The binder covers a stretch of β-sheet and its neighbouring loops on an ATPase from Candidatus Manganitrophus noduliformans. This surface offers hydrophobic side chains, several arginines and a strand edge available for hydrogen bonding.

Target sequence: MRKPGGERITHWLGLQKEYLHDTYKARGKPASPTVCPECGAIFRRGRWSWGVRPAGANEESCPACHRIRDRYPAGILHLSGPFFKAHKEEILNLVRHKEAEAKREHPLCRIMTVAEDEFGVIVTTTDTHLPRRIGEALWHAYHGELDLHYGQDPRLIRMNWKA

Starting minibinder, 64 residues: GPERIYDVEVLHINPEKRARYLRFRLTERRARELAALVEASREDSNEEFEARLRAGGYEYEFIR

Modelled complex:
């Protein structure tokens, strides 16, 4: 039954409306300028940024707000291990600081949920880069073990940090 | 050919921010049924979610 290589058809992350097709990837580019009514990010010249809302801008949810509404992350960061558990608040503070830094530069880089599981904490993100950015910051600050995974669908990135 | 079996991953986060990150081995048909179950489970506790999984005949393992 099983093919060599462990093939997968989907990633199932909470609300999974189109598990065979990523609707976020299939959306056309918004008109320029467009403002996201939920967060205020502005789309101009092919990118989202912060700024003053343009007069007469179109309105359309940005990809990050859309993922938050659908509970459909692009990235997962898993934090575990005895060092993490002993320094949980300090480490989660660093995680939040790195998010704030990234979000200022790139409005679509956000944490969606911080949740506990049996092994530690899972942090979900609206983008594919933030898990790696945070994981590398943790490794630089504290070392430990850092491990990056790609799913069968390249729309999902997993970063594991254990210390 | 024979019916294909896939690895399917599910992350379930309940309203109290408690997570279950699970791996299943399923046919495409069963994976589609699981997708509907996961959607229906959005507000379930982790225990209620796992009870739904057991009632549906699903076997799974935790992703570590």
């Amino acid at each position: 039954m099983r093919k060599p290589g462990g093939e997968r058809i989907t990633h199932w992350l909470g609300l999974q409306k189109e598990y065979l097709h990523d609707t976020y990837k299939a959306r056309g580019k918004p008109a320029s300028p467009t403002v996201c009514p939920e967060c205020g990010a502005i789309f101009r010249r092919g990118r989202w940024s912060w700024g003053v809302r343009p007069a007469g801008a179109n309105e359309e949810s940005c990809p990050a707000c859309h993922r938050i509404r659908d509970r459909y992350p692009a990235g997962i960061l898993h934090l575990s291990g005895p060092f993490f558990k002993a320094h949980k608040e300090e480490i989660l503070n660093l995680v939040r600081h790195k998010e704030a830094e990234a979000k200022r530069e790139h409005p679509l880089c956000r944490i969606m949920t911080v949740a506990e599981d049996e092994f530690g904490v899972i942090v979900t993100t609206t983008d594919t880069h933030l898990p790696r950015r945070i994981g590398e910051a943790l490794w630089h600050a504290y070392h430990g073990e850092l491990d990056l995974h790609y799913g069968q669908d390249p729309r999902l990135i997993r970063m594991n940090w254990k210390a | 050919g024979p019916e294909r079996i896939y690895d399917v991953e599910v992350l379930h986060i309940n309203p109290e921010k408690r997570a279950r990150y699970l791996r299943f081995r399923l046919t495409e048909r069963r994976a589609r049924e699981l997708a509907a179950l996961v959607e229906a489970s959005r507000e379930d506790s982790n225990e209620e979610f796992e009870a739904r999984l057991r009632a549906g005949g699903y076997e799974y393992e935790f992703i570590r």

Every structure and binding effect described here is predicted by computation, not measured.

At the start, the binder's first two strands lay Leu11 and Tyr21 against target Ile76 and Ile122, and Ile13 and Lys17 against target Thr113 and Ala115. The binder's tail rests on target Phe119. Each design makes substitutions in the running best, initially this starting binder.

## Design 1: position 35

Isoleucine goes in place of Ala35, a residue of the first helix that grazes target Gln16. The variant is predicted to bind about as well and is not kept. Ile35 meets target Thr10 and Trp12, but the binder shifts and trades contacts elsewhere, perhaps cancelling any benefit.

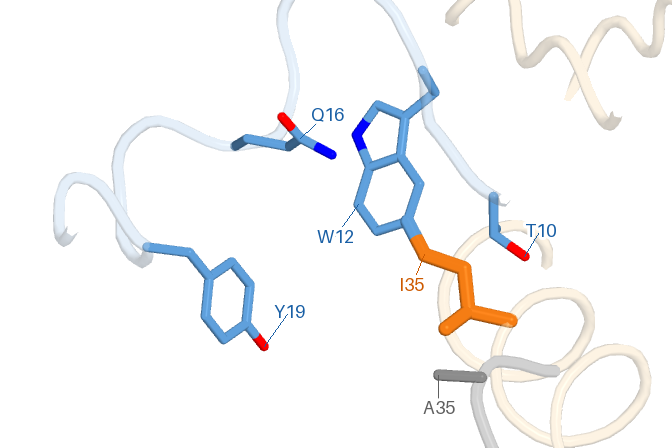
Isoleucine in place of Ala35 near target Thr10, Trp12 and Gln16, with the old side chain gray, the new one orange and target residues blue. Dashes in these pictures mark polar contacts in a single prediction; the text counts only contacts that most of the models share.

## Design 2: position 32

Asparagine in place of Arg32 changes a helix residue that brushes target Tyr19. It impairs predicted binding and is dropped. Asn32 makes no lasting contact, possibly because it is too short to reach the target.

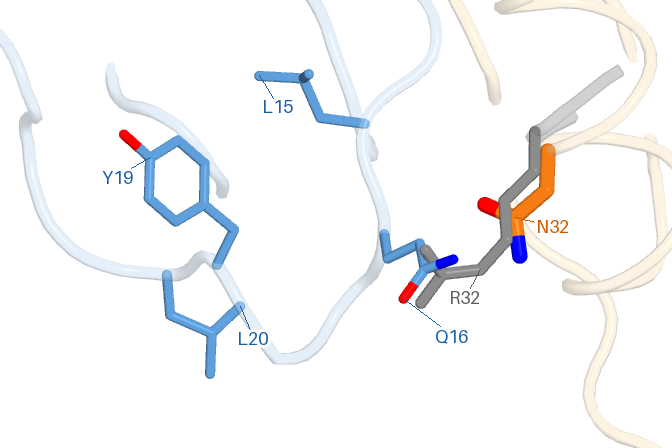
Asparagine in place of Arg32, near target Gln16 and Tyr19.

## Design 3: positions 7 and 21

This design has leucine in place of Asp7 and glutamine in place of Tyr21. On the first strand, Asp7 pairs its backbone with target Glu7 and touches target Arg8; on the second, Tyr21 covers target Ile76 and Ile122 and hydrogen-bonds to target Arg158. Together the substitutions strongly disfavor modelled binding. No reliable pose emerges, so contacts cannot explain the loss.

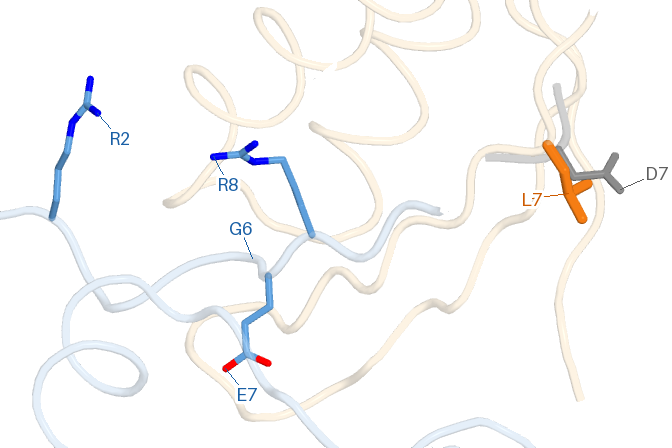
Leucine in place of Asp7, near target Glu7 and Arg8.

## Design 4: positions 7 and 43

Glutamate in place of Asp7 comes with aspartate in place of Glu43. Asp7 pairs with target Glu7, while Glu43, in a loop, forms a salt bridge with target Arg71. There is reason to expect stronger binding, and this becomes the running best.

The binder shifts: its Glu7 pairs backbones with target Leu13, and its Asp43 hydrogen-bonds to the backbone of target Gly5. Charge is unchanged, so the new seating may explain the gain, though neither substitution can be credited alone.

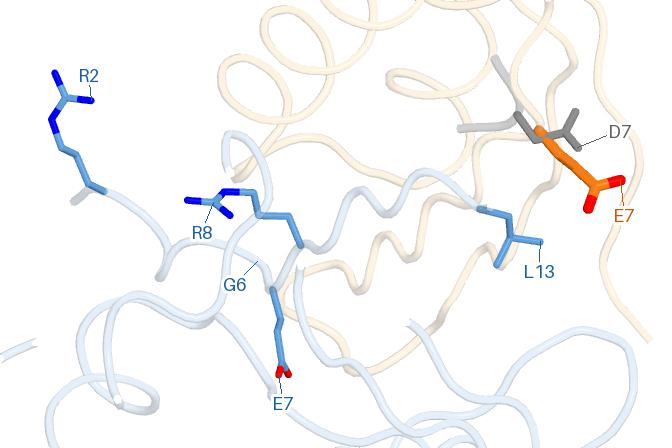
Glutamate in place of Asp7, near target Glu7, Arg8 and Leu13.

## Design 5: positions 7 and 32

Leucine goes in place of Glu7, the partner of target Leu13, and methionine in place of Arg32, which now leans on target Trp12. The variant is predicted to bind worse. Leu7 pairs with target Thr10 instead, Met32 loses touch with the target, and binder Lys17 leaves target Thr113. The altered seating may be responsible.

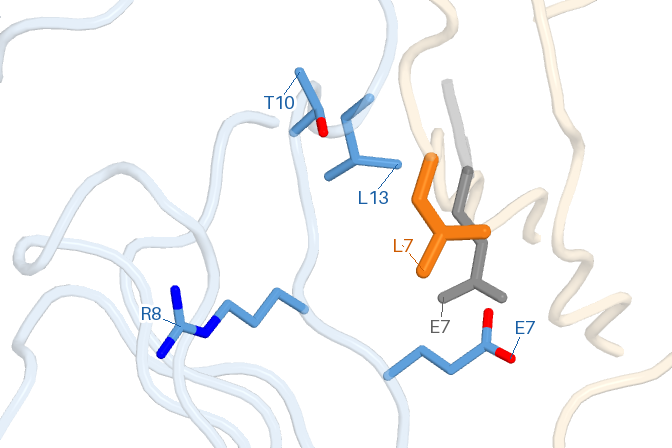
Leucine in place of binder Glu7, near target Thr10 and Leu13.

## Design 6: position 19

Valine in place of Ala19 alters a second-strand residue whose backbone hydrogen-bonds to that of target Glu116. It greatly impairs predicted binding. Val19 keeps the bond and presses against target Ala115, Glu116, Asp117 and Ile122. More contact need not mean a better fit: the branched side chain probably crowds the paired strands.

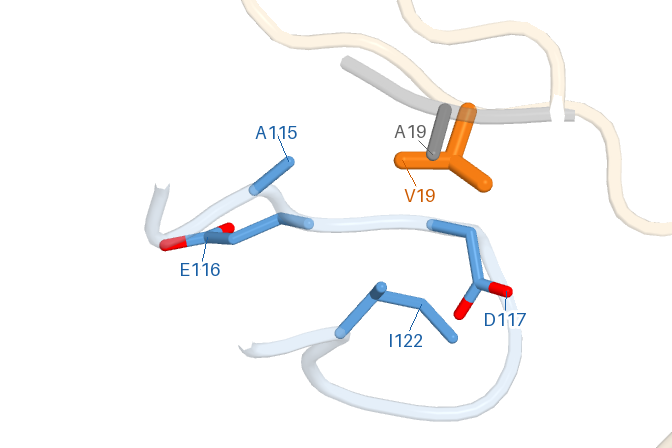
Valine in place of Ala19, near target Ala115, Glu116, Asp117 and Ile122.

## Design 7: positions 4 and 11

Lysine in place of Arg4 accompanies histidine in place of Leu11. The loop residue Arg4 skims target Gln16; Leu11 pairs with target Ile9 and nestles against target Ile76 and Ile122. The combination strongly disfavors computed binding. The binder cannot be placed with confidence, but a polar ring plausibly suits these isoleucines poorly.

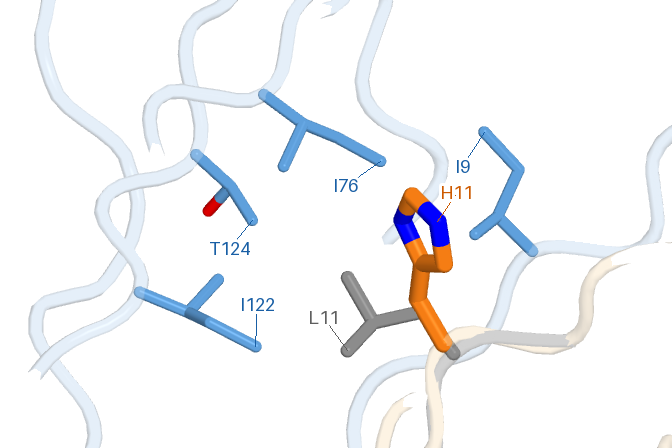
Histidine in place of Leu11, laid onto the earlier pose near target Ile9, Ile76 and Ile122.

## Design 8: position 21

Leucine goes in place of Tyr21, which now touches target Ile122 and hydrogen-bonds to target Arg158. Binding is expected to be stronger, making this the running best.

Leu21 retains only the Ile122 contact. As the pose adjusts, binder Tyr6 reaches target Leu15 and binder Ile63 reaches target Arg158. A compact hydrophobic side chain may let the binder settle in a way that outweighs the lost hydrogen bond.

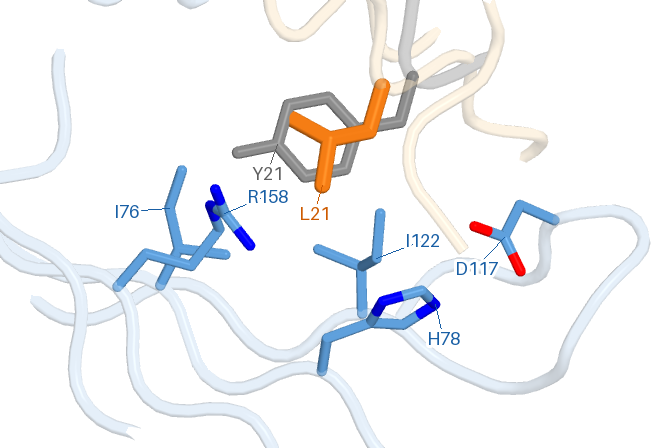
Leucine in place of Tyr21, near target Ile76, Ile122 and Arg158.

## Design 9: position 11

Phenylalanine in place of Leu11 changes the side chain lying on target Ile76 and Ile122. The variant is predicted to bind far worse, with no dependable pose. Both residues are hydrophobic, which suggests that size and shape matter here too.

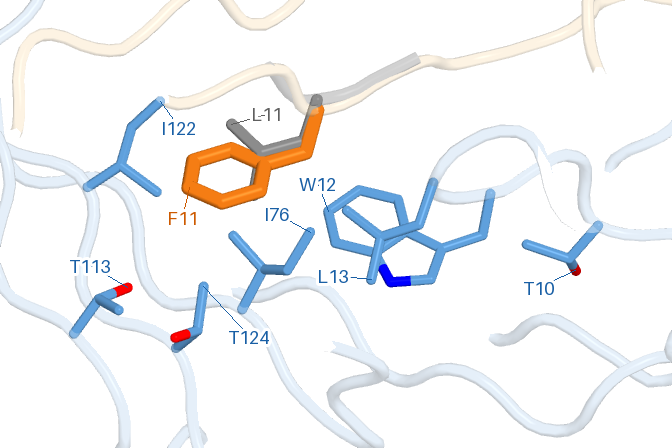
Phenylalanine in place of Leu11, near target Ile76, Ile122 and Thr124.

## Design 10: positions 11 and 20

Tryptophan goes in place of Leu11, on the same target isoleucines, and lysine in place of Arg20, a second-strand residue with no regular partner. The pair severely impairs predicted binding and leaves the pose uncertain. Another ill-fitting ring at position 11 is a likely cause, although Lys20 is not tested alone.

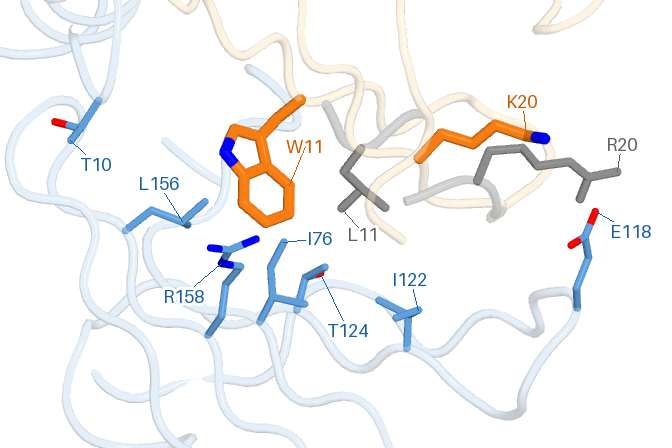
Tryptophan in place of Leu11 and lysine in place of Arg20, with target Ile76, Glu118 and Ile122.

## Design 11: positions 39 and 43

Tyrosine in place of Glu39 joins glutamate in place of Asp43. From the helix, Glu39 forms a salt bridge with target Arg8 and touches target His11; Asp43 now only grazes target Gly5 and Arg71. These substitutions strongly disfavor modelled binding.

Glu43 regains the bridge to target Arg71, but Tyr39 merely brushes target Tyr19, and a shift takes binder Leu21 off target Ile122. New contacts with target Trp12 and Leu13 apparently cannot repay the losses.

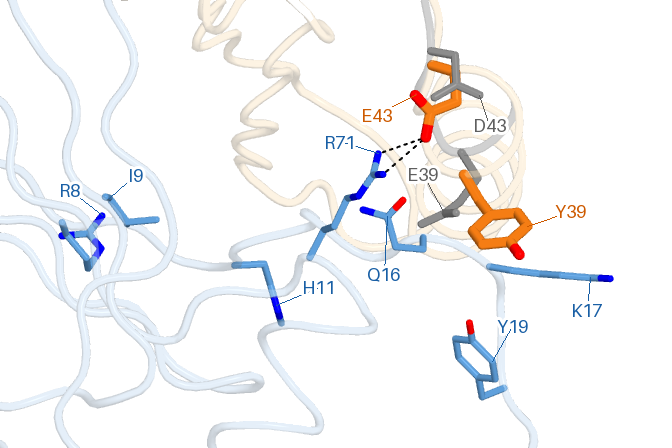
Tyrosine in place of Glu39 and glutamate in place of Asp43, with target Arg8, Tyr19 and Arg71.

## Design 12: positions 19 and 43

Tryptophan goes in place of Ala19, the backbone partner of target Glu116, and leucine in place of Asp43, loosely beside target Gly5 and Arg71. There is reason to expect much weaker binding.

Leu43 hardly engages the target. Trp19 spreads over target His78, Phe119, Ile122 and their neighbours and adds hydrogen bonds, while binder Leu21 and Phe62 lose their hold on Ile122 and Phe119, respectively. The large ring seems to displace useful packing.

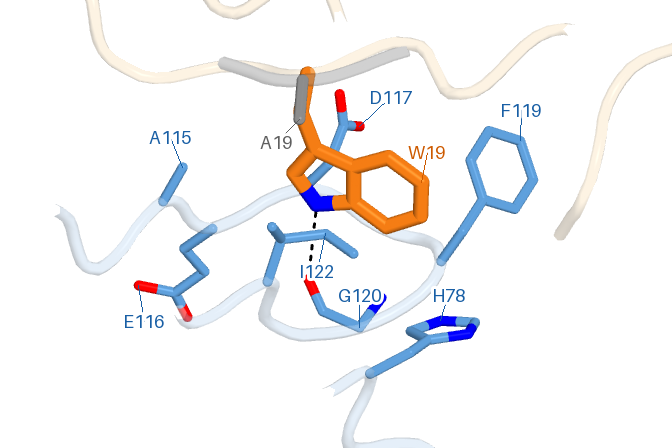
Tryptophan in place of Ala19, near target His78, Phe119 and Ile122.

## Design 13: positions 18 and 62

This design has lysine in place of Arg18 and proline in place of Phe62. Arg18, on the second strand, lightly touches target Ala115 and Glu116; Phe62, in the tail, rests on target Phe119. The variant is predicted to bind better and becomes the running best. Lys18 forms a salt bridge with target Glu116, and Pro62 keeps the Phe119 contact. The charge pair, a stiffer tail or both could account for the gain.

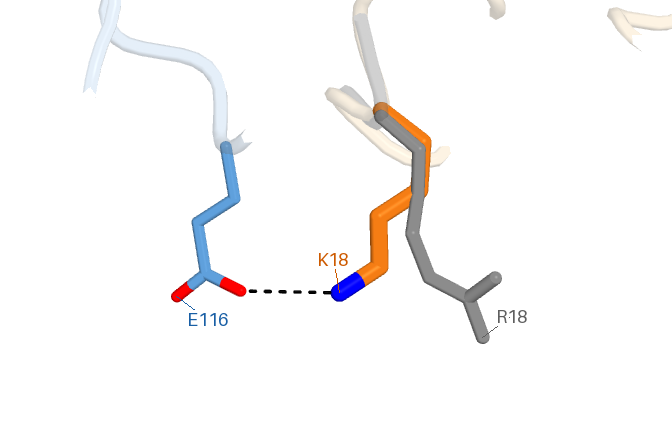
Lysine in place of Arg18, beside target Glu116.

## Design 14: position 9

Proline goes in place of Glu9, a first-strand residue with a hydrogen bond to target His149 and a salt bridge to target Arg158. This sharply impairs predicted binding. Pro9 holds no contact with the target and, lacking a backbone amide hydrogen, may also disturb the strand.

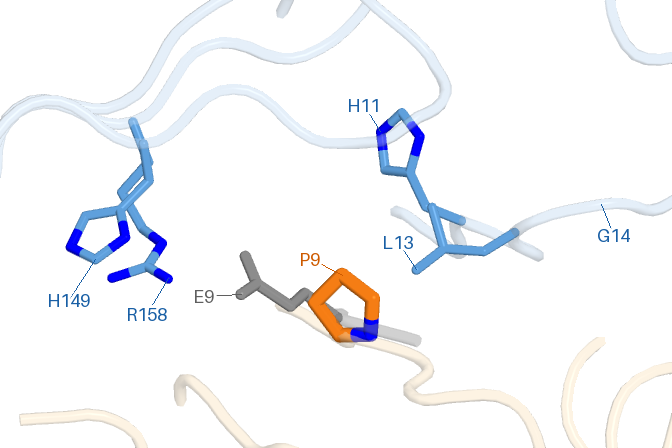
Proline in place of Glu9, near target His149 and Arg158.

## Design 15: positions 9 and 63

Aspartate in place of Glu9, the partner of target His149 and Arg158, comes with tryptophan in place of Ile63, a tail residue on that same arginine. Together they strongly disfavor computed binding. In a shifted pose, Asp9 only skims target Thr10 through Leu13, while Trp63 covers His149 and Arg158. The shorter acid may fail to reach its partners, or the ring may exclude it.

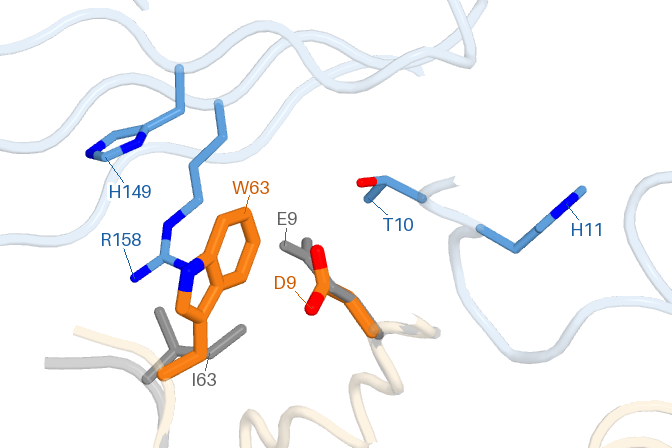
Aspartate in place of Glu9 and tryptophan in place of Ile63 near target His149 and Arg158, with the old binder laid onto the new pose.

## Design 16: positions 13 and 21

Tryptophan goes in place of Ile13, which lies on target Thr113 and Ala115, and methionine in place of Leu21, which lies on target Ile122. Binding is expected to be far weaker.

Trp13 reaches target Arg71, Pro73 and Thr113, and Met21 spans target Ile76, Ile122 and Arg158. However, binder Lys17, Ala35 and Ile63 come away from target Thr113, Trp12 and Arg158, respectively, suggesting that the longer side chains unseat the binder.

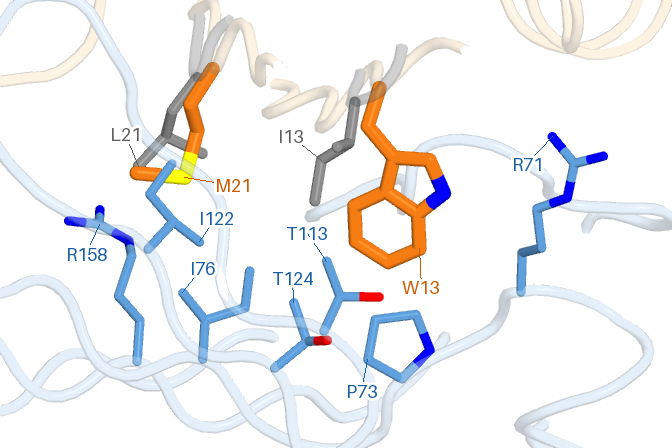
Tryptophan in place of Ile13 and methionine in place of Leu21, with target Pro73, Thr113 and Ile122.

## Design 17: positions 28 and 35

The helix takes alanine in place of Glu28, currently without a steady partner, and serine in place of Ala35, which now sits against target Trp12 and Tyr19. The variant is predicted to bind about as well and is not kept. Ala28 stays unengaged and Ser35 just brushes Tyr19, so this helix contact seems to contribute little.

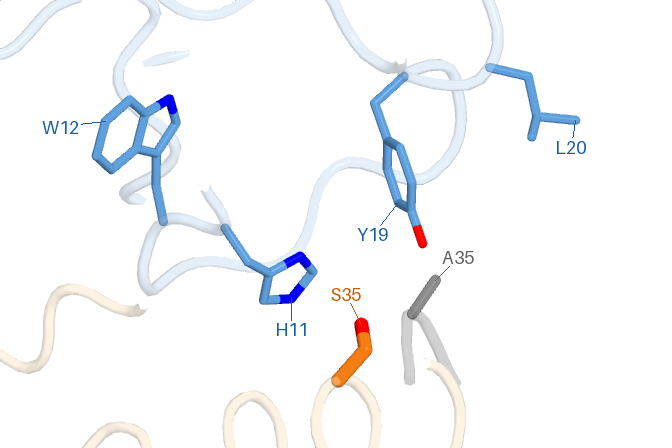
Serine in place of Ala35, near target Trp12 and Tyr19.

## Design 18: positions 13 and 19

Leucine goes in place of Ile13, on target Thr113 and Ala115, and arginine in place of Ala19, paired with target Glu116. The pair greatly impairs predicted binding and gives no trustworthy pose. Crowding at position 19 would fit the valine and tryptophan results, though Leu13 may contribute.

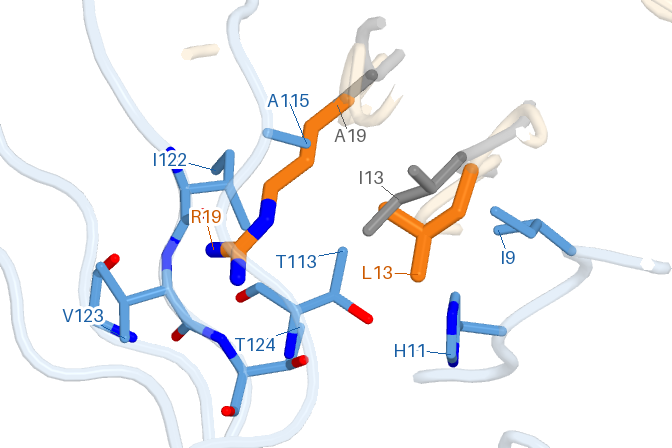
Leucine in place of Ile13 and arginine in place of Ala19, laid onto the earlier pose near target Thr113, Ala115 and Ile122.

## Design 19: position 12

Tyrosine in place of His12 changes a first-strand residue with no persistent target contact. The substitution disfavors modelled binding and is dropped. Tyr12 gains a contact with target Arg8, which does not explain the decline.

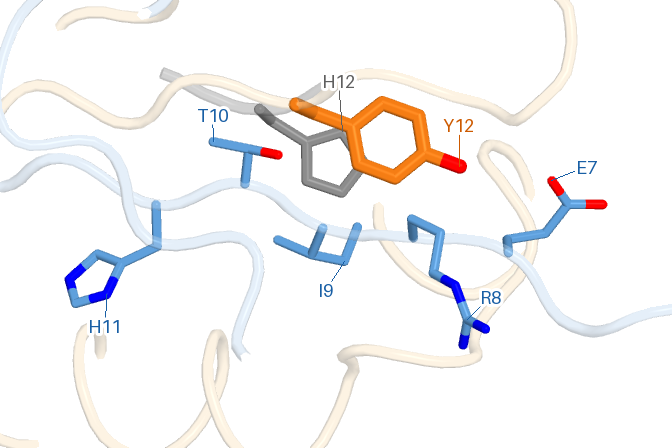
Tyrosine in place of His12, near target Arg8.

## What this target wants

Design 13 is the overall best, predicted to bind far better than the start through a confidently modelled interface. It carries the new residues Glu7, Lys18, Leu21, Asp43 and Pro62.

Final sequence: GPERIYEVEVLHINPEKKARLLRFRLTERRARELAALVEASRDDSNEEFEARLRAGGYEYEPIR

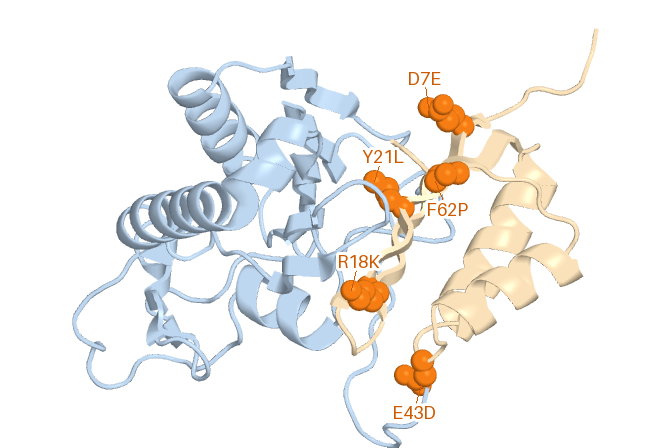
The final complex, with the target pale blue, the binder pale orange and side chains that differ from the start as orange spheres.

The predictions favor an interface carried by two binder strands with moderately sized aliphatic side chains: Leu11 on target Ile76 and Ile122, Leu21 on target Ile122, and Ile13 on target Thr113 and Ala115. Binder Lys17 and Ala19 pair with the backbone of target Glu116, and position 19 fares best when small.

Around this core, they favor glutamate at binder position 9, reaching target His149 and Arg158. Lys18 beside target Glu116 and Pro62 on target Phe119 are supported only as a pair, as are binder Glu7 and Asp43. In the helix, Arg32 and probably Glu39 are worth keeping, while position 35 is tolerant.

The predictions argue against rings at binder position 11, bulk at 19, proline at 9 and tyrosine at 12, and against larger side chains that win local contacts at the expense of packing elsewhere.